Mutations in a minibinder designed against a peptide/nickel transport system ATP-binding protein

The target was a peptide/nickel transport system ATP-binding protein.

Target sequence: MGRSESVPSGEPDRPEVPEQRSGEGPYLQVTDLRVRFDTEDGVVRAVDGVSFSVERGRTLGIVGESGSGKSVTSLAILGLHNAKRATITGEISVGGRQVVGLPEEEVRRLRGRDMAMIFQDPLSALHPYYTVGKQIAEAYRVHHPRAGKREARTRAVDMLGRVGIPQPGKRFDQYPHEFSGGMRQRAMIAMALVNDPDLLIADEPTTALDVTVQAQILDLLSDLQAEFRSAIILITHDLGVVSQVADDVLVMYGGRAVEHGSVEQVLRRPQHPYTWGLLSSVPSLHGDADADLIPIKGNPPSLINLPSGCAFHPRCRYAGRNGDRSRTEVPELRAAGEAGHLVACHLPAEERTRLYQQDIAQVGVAR

Starting minibinder: MSEEIERRAEEYAEEMAEFAEENGLDPNATLFRPLMSYVLTIEIAQDHDLTPEEREEVLIEGFRRLMRELS

Folding the sequences together gives this model.
Amino acid sequence: MGRSESVPSGEPDRPEVPEQRSGEGPYLQVTDLRVRFDTEDGVVRAVDGVSFSVERGRTLGIVGESGSGKSVTSLAILGLHNAKRATITGEISVGGRQVVGLPEEEVRRLRGRDMAMIFQDPLSALHPYYTVGKQIAEAYRVHHPRAGKREARTRAVDMLGRVGIPQPGKRFDQYPHEFSGGMRQRAMIAMALVNDPDLLIADEPTTALDVTVQAQILDLLSDLQAEFRSAIILITHDLGVVSQVADDVLVMYGGRAVEHGSVEQVLRRPQHPYTWGLLSSVPSLHGDADADLIPIKGNPPSLINLPSGCAFHPRCRYAGRNGDRSRTEVPELRAAGEAGHLVACHLPAEERTRLYQQDIAQVGVAR
Amino acid sequence: MSEEIERRAEEYAEEMAEFAEENGLDPNATLFRPLMSYVLTIEIAQDHDLTPEEREEVLIEGFRRLMRELS
């Protein structure tokens, strides 16, 4: 007989969830996600206890410097980790299905149909020896095995038209090298959307594009989201991009979430000194270009040698205000004051507000 | 290119080829190349035994070897 007294696990209870219906709750739910890599020099905790959700029709922007865990998070959601190098724990629910631990055959059925991705390098995303249209048509037929070639062509031409490719019937028969960079990106978006996915992951979708084309692609993504009502994760290092298309923001540092909230909360009333620094590097968000700004000094942390306590403390101008806590205690992600706005910072709320107003908002950041 | 870079690139390429086979990823599928490039980029970025410059070299050579092995 087992023991009559249970041992506390230390994990929060999760509610029993009935079978999810479309539009009733978060399409994507990530709970205490941890991804670690074992290397000769030690353990890399690339994602270290990250939680968030994304509802249909909404866009979550995940932001942070290189190495903060953003793309590793997308890899885990897609089930594309190499078990020989990475260990994943926690829970990832996609459309009510737990993905962590699913047999590969089941995860494969989710990729391309329920979950789709927009890749950073559109030239790499399109096979150079096939026409753009045939590639989109083939992506459709993989998940519609009873579809004939004519149906698949019609769908591909329709998608090319929806992403703003002129003369889509003619462009169907052209190769990737015959498209401009912006047109190739639009074609890749058409391919990602051809099966009406419920989740779209866009990892740095505009980094290789000039600012004018970038704006057009971001506008396209917004228009398509309204039409298709997909849950969208947008991974970027650029808060300016997030300000244009995201509904909510998750700020990552050192494999951890340091701030989370709506775009308005995070961009207009940021609570974490790291977020303050990210905002200072975006000219369109901070106003007067001649104003004295507080840049983030130092380099992103080594995940093998992550600083103790608050991982940001060696680069934080305000770490000294917290006594020893900055070096000894990992700050928990806690309520920042407004509903849904969370921050992992030892500074008291009143002090965060005062320092932001004095050092960042007064220097020229609009509102 | 150093012998260490070649060794690490070959290791990644061999592991990714095995990963692709185990997961039923078709080398002739439209999205295979960008998917493999994406996975390799992310995994090599976590390889803290390498400098950032070495990671770039390993990525380029590893992807080249992977595509050659699967052709």

All structures and outcomes were computed by predicting and scoring the interface, and nothing was measured in a laboratory.

The first variant was Glu11→Tyr/Leu25→Ala. Binder Glu11, in helix 1, had grazed target Arg85, and Leu25, in the following loop, had grazed target Arg111. Predicted affinity was essentially unchanged, and the starting design remained the parent sequence. Both new side chains made only marginal contact, Tyr11 with target Arg85 and Ala25 with target Arg108, which probably explained the indifference.

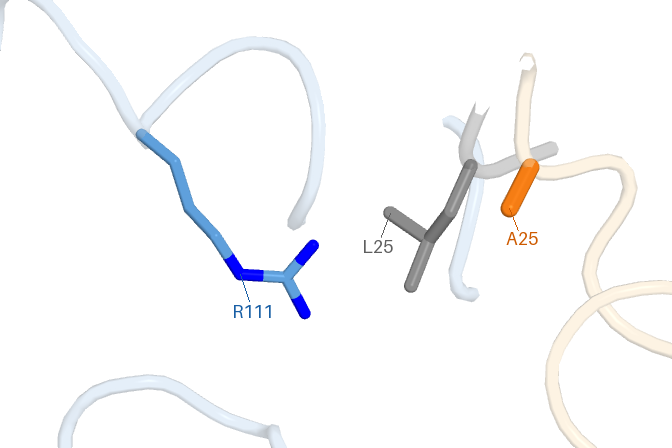
Leu25→Ala beside target Arg111, with the old side chain gray, the new one orange and target residues blue. Dashes in these pictures mark polar contacts in a single prediction; only those that persist from model to model count as bonds in the text.

Leu25→Tyr/Asn28→Asp replaced the same loosely engaged leucine and a loop asparagine that had no steady target contact. Predicted affinity increased, and both mutations were kept. Tyr25 hydrogen-bonded to target Glu104 and Arg111 and lay against Glu104, while Asp28 only brushed target Glu138. A hydroxyl-bearing ring plausibly suited this charged patch better than leucine or alanine, although neither mutation was tested alone.

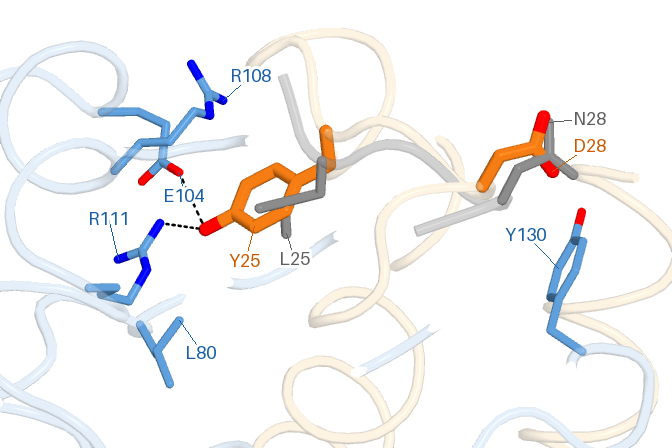
Leu25→Tyr/Asn28→Asp with target Leu80, Glu104, Arg108, Arg111 and Tyr130.

Phe19→Val altered a helix 1 residue that had rested against target His81 and Asn82. Predicted affinity was far lower, and the mutation was discarded. The variant could not be placed on the target with confidence, so its contacts were unknown. Valine may have been too small to fill the space left by the ring.

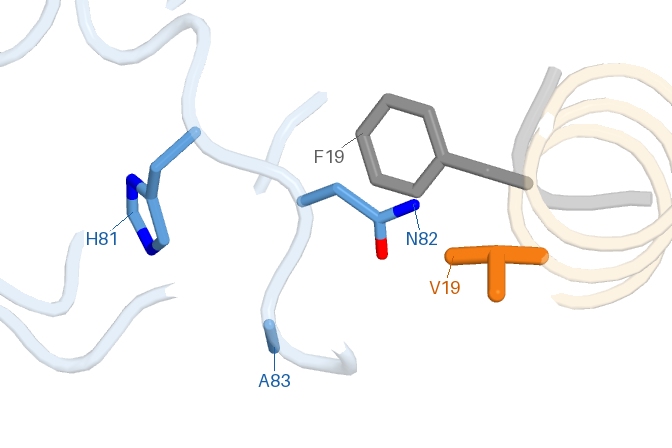
Phe19→Val, overlaid on the parent pose, with target His81, Asn82 and Ala83.

Leu31→Tyr changed a loop residue in light contact with target Arg111 and Gly112. This variant was superior by the score and became the parent sequence. Tyr31 itself made no steady contact, so local packing did not explain the gain. Elsewhere, binder His48 and Asp49 settled against target Val44 and Asp41 while other contacts lapsed, suggesting a shift in pose.

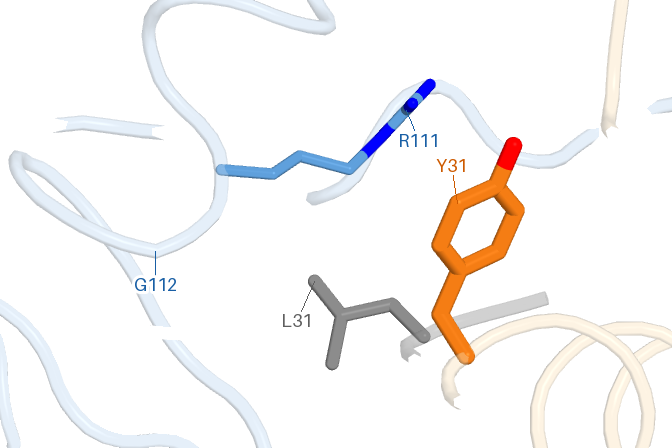
Leu31→Tyr with target Arg111 and Gly112.

In Arg7→Leu/Glu22→Ile, the original helix 1 residues had formed salt bridges with target Glu40 and Lys84, respectively. Predicted affinity decreased sharply, and the parent sequence was retained. Neither hydrophobic replacement engaged the target steadily. Loss of charge pairing along the helix was the likely cause, though the share of each position was unresolved.

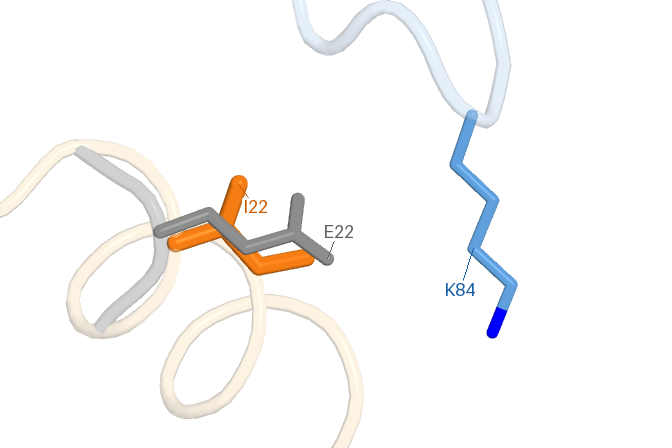
Glu22→Ile with target Lys84.

Arg33→Tyr replaced a helix 2 residue that had just reached target Ser124. The score was about the same, and the mutation was not adopted. Tyr33 lay along target Ala125, Leu126, His127 and Pro128, but binder Pro34 lost contact with target Phe119, and binder Tyr38 lost hydrogen bonds to target Asp203 and the Ser71 backbone. The gains and losses may have cancelled.

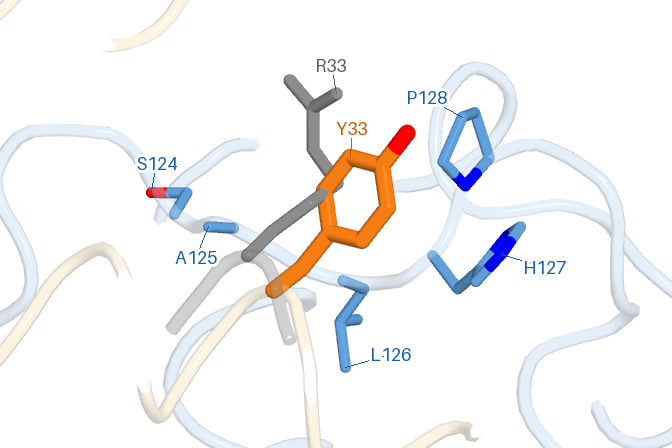
Arg33→Tyr with target Ser124 through Pro128.

His48→Glu lay in the loop after helix 2, where histidine had contacted target Val44, Leu303 and Ile304. Predicted affinity was higher, and Glu48 was carried forward. It hydrogen-bonded to target Ser302 and to the backbone of Leu303 and Ile304. A carboxylate readily accepts hydrogen bonds from hydroxyls and backbone amides, which probably made it the better match for this target loop.

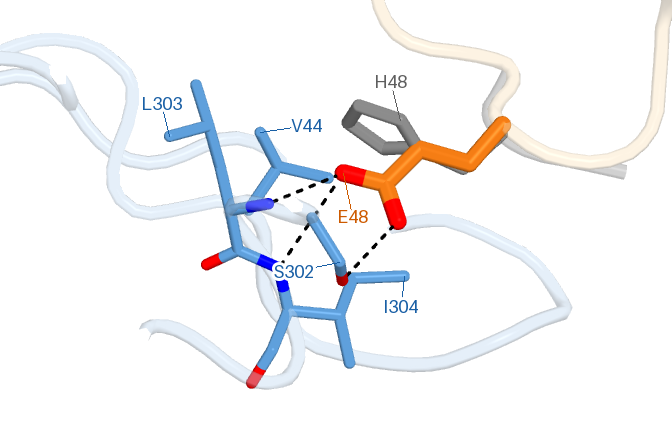
His48→Glu with target Val44, Ser302, Leu303 and Ile304.

Glu18→Asp/Gln46→Leu changed a helix 1 glutamate paired with target Lys84 and a helix 2 glutamine resting on target Phe37. The variant was inferior by the score and was set aside. Leu46 still met Phe37, but the shorter Asp18 lost the salt bridge, and other binder contacts with target Glu40 and Arg85 disappeared. The decline could not be assigned to either mutation.

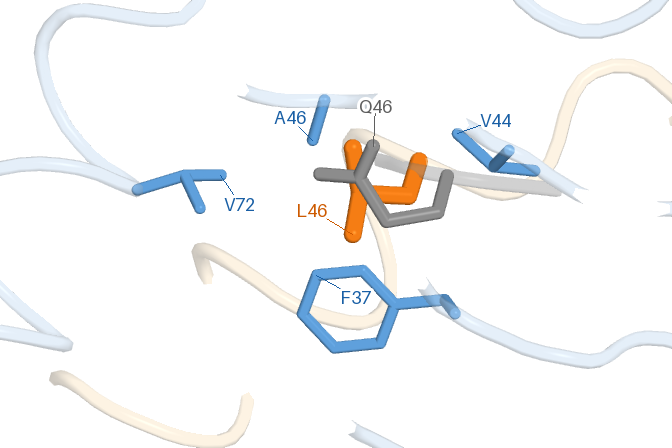
Gln46→Leu with target Phe37, Val44, Ala46 and Val72.

Thr30→Pro/Arg33→Tyr/Leu35→Asn spanned the entry to helix 2. In the parent sequence, Thr30 had contacted target Gln135 and Glu138, Arg33 target Pro128, and Leu35 target Leu80. Predicted affinity increased, and all three mutations were kept. Pro30 fitted against target Glu138, Ala139 and Val142, Tyr33 again covered target Ala125 through Pro128, and Asn35 stayed on Leu80. Binder Asp28 also gained a hydrogen bond to target His127. Because Tyr33 alone had been neutral in an earlier parent, the benefit may have depended on its context, perhaps a loop stiffened by proline.

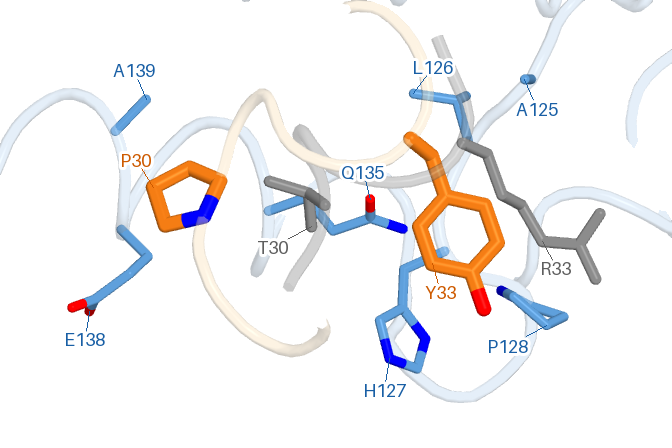
Thr30→Pro/Arg33→Tyr with target Ala125 through Pro128, Gln135, Glu138 and Ala139.

The next variant was Glu11→Arg/Glu18→Asp/Gln46→Leu. Glu11 had sat near the like-charged target Glu40, while Glu18 and Gln46 had engaged target Lys84 and Phe37. Predicted affinity held roughly level, leaving the parent sequence in place. Arg11 formed a salt bridge with Glu40, Asp18 disengaged, and Leu46 remained on Phe37. Turning repulsion into attraction might have offset the other two mutations, although the parent had changed since they were tested.

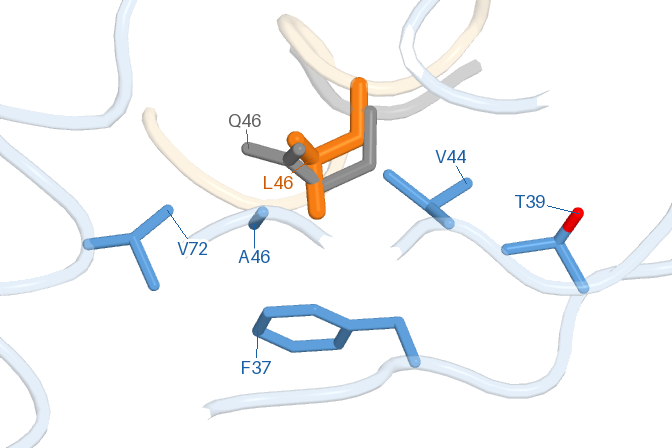
Gln46→Leu with target Phe37, Thr39, Val44, Ala46 and Val72.

Glu18→Asp/Phe19→Val/Glu22→Asp shortened three helix 1 side chains. Both glutamates had paired with target Lys84, and Phe19 had covered target His81 and Asn82. Predicted affinity was lower, and the variant was dropped. Asp18 kept its salt bridge here, but Asp22 scarcely reached Lys84, and Val19 contacted Asn82 and Lys84 while leaving His81. The missing ring probably contributed, given the result for Val19 alone.

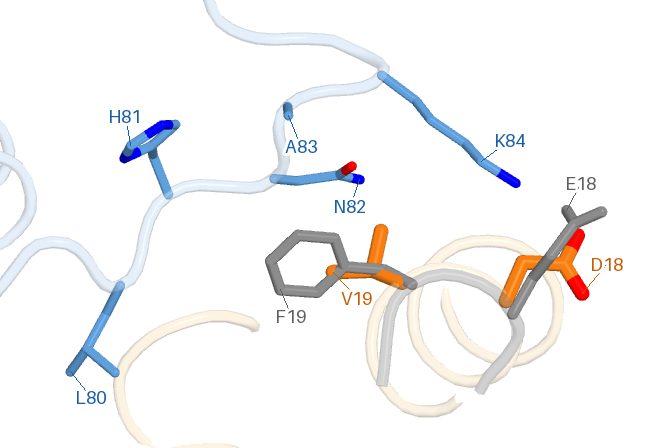
Glu18→Asp/Phe19→Val with target Leu80 through Lys84.

Glu22→Phe/Leu59→Gln/Phe63→Glu altered a salt-bridge partner of target Lys84 and two helix 3 residues, Leu59 on target Pro122 and Leu123, and Phe63 on target Leu123 and Ala125. Predicted affinity decreased, and none of the mutations was kept. Phe22 lay against target Ala83 and Lys84, Gln59 retained only Pro122, and Glu63 touched Leu123 while approaching the like-charged target Asp121. Lost charge pairing, reduced hydrophobic packing and repulsion could each have played a part.

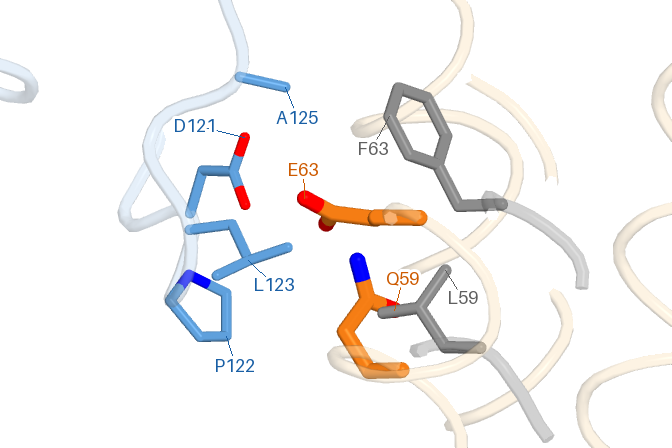
Leu59→Gln/Phe63→Glu with target Asp121, Pro122, Leu123 and Ala125.

Glu18→Asp was then tested alone, again at a position paired with target Lys84. No appreciable change in predicted affinity followed, and Glu18 stayed. Asp18 had no steady contact, suggesting that this salt bridge was dispensable, perhaps because binder Glu22 also paired with Lys84.

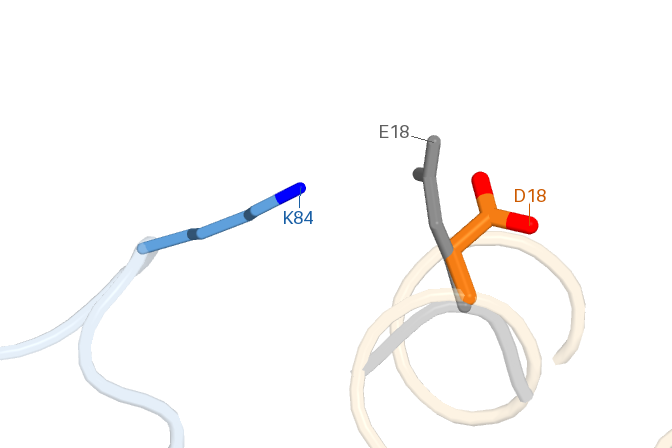
Glu18→Asp with target Lys84.

In Asp28→Asn/Phe63→Leu, the loop aspartate had hydrogen-bonded to target His127 and contacted Tyr130, and the phenylalanine had spanned target Leu123 and Ala125. By the score the variant was inferior, and it was not retained. Asn28 preserved the aspartate's contacts, whereas Leu63 lost Ala125. Binder Arg7 and Arg8 also parted from target Glu40. Reduced packing at position 63 was a plausible cause, but the lost charge at position 28 could not be excluded.

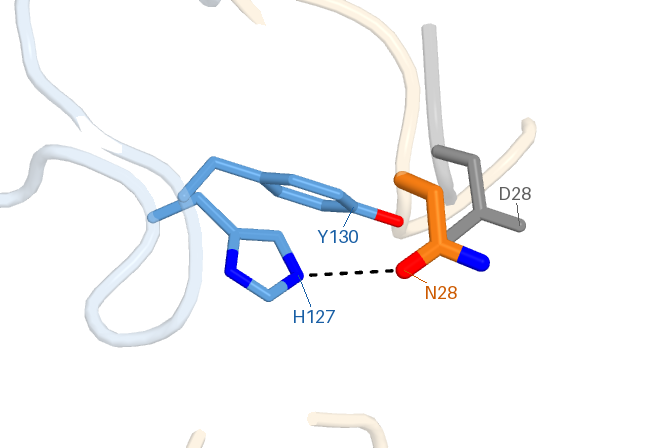
Asp28→Asn with target His127 and Tyr130.

Glu15→His replaced a helix 1 residue that had formed a salt bridge with target Arg85. Predicted affinity was lower, so Glu15 remained. His15 hydrogen-bonded to target Asn82 and touched Arg85, while binder Arg7 and Arg8 again lost target Glu40. A largely neutral imidazole apparently could not substitute for the charge pair.

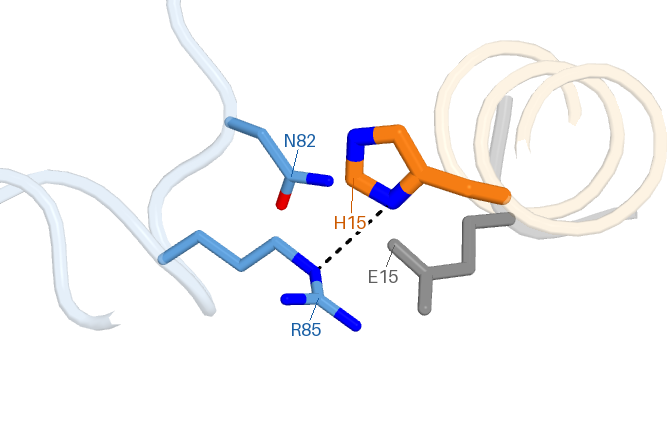
Glu15→His with target Asn82 and Arg85.

The best design carried Leu25→Tyr/Asn28→Asp/Thr30→Pro/Leu31→Tyr/Arg33→Tyr/Leu35→Asn/His48→Glu. Its predicted affinity was far higher than that of the starting design, and its interface was modelled with confidence.

Final sequence: MSEEIERRAEEYAEEMAEFAEENGYDPDAPYFYPNMSYVLTIEIAQDEDLTPEEREEVLIEGFRRLMRELS

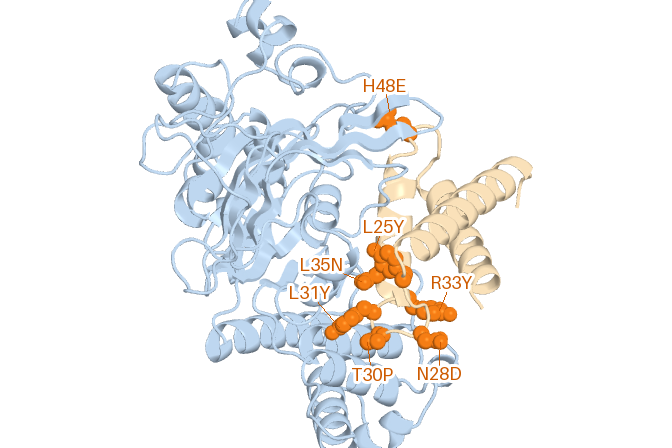
The final complex, with the target pale blue, the binder pale orange and side chains that differ from the start as orange spheres.

Overall, the predictions favored a binder with helix 2 laid across a largely hydrophobic surface. Binder Pro34, Tyr38, Val39 and Ile42 covered target Val72, Leu75, Leu80, Phe119 and Met191, although none was varied. Around this core, they favored a carboxylate at binder position 48 for the target's Ser302 loop and tyrosine at position 31, which in the final model met target Gly112, Ala139 and Met191. Hydrogen-bonding Tyr25 with Asp28, and Pro30 with Tyr33 and Asn35, were supported only as groups.

On helix 1, the predictions favored an aromatic ring at position 19 and complementary charges, with Glu15 facing target Arg85 and, on evidence from combined mutations, Arg7 facing target Glu40 and Glu22 facing target Lys84. Large hydrophobic residues at binder positions 59 and 63 appeared to suit the patch around target Leu123. The changes to avoid were shrinking Phe19, removing those helix 1 charges and, less certainly, making the helix 3 contacts smaller or more polar.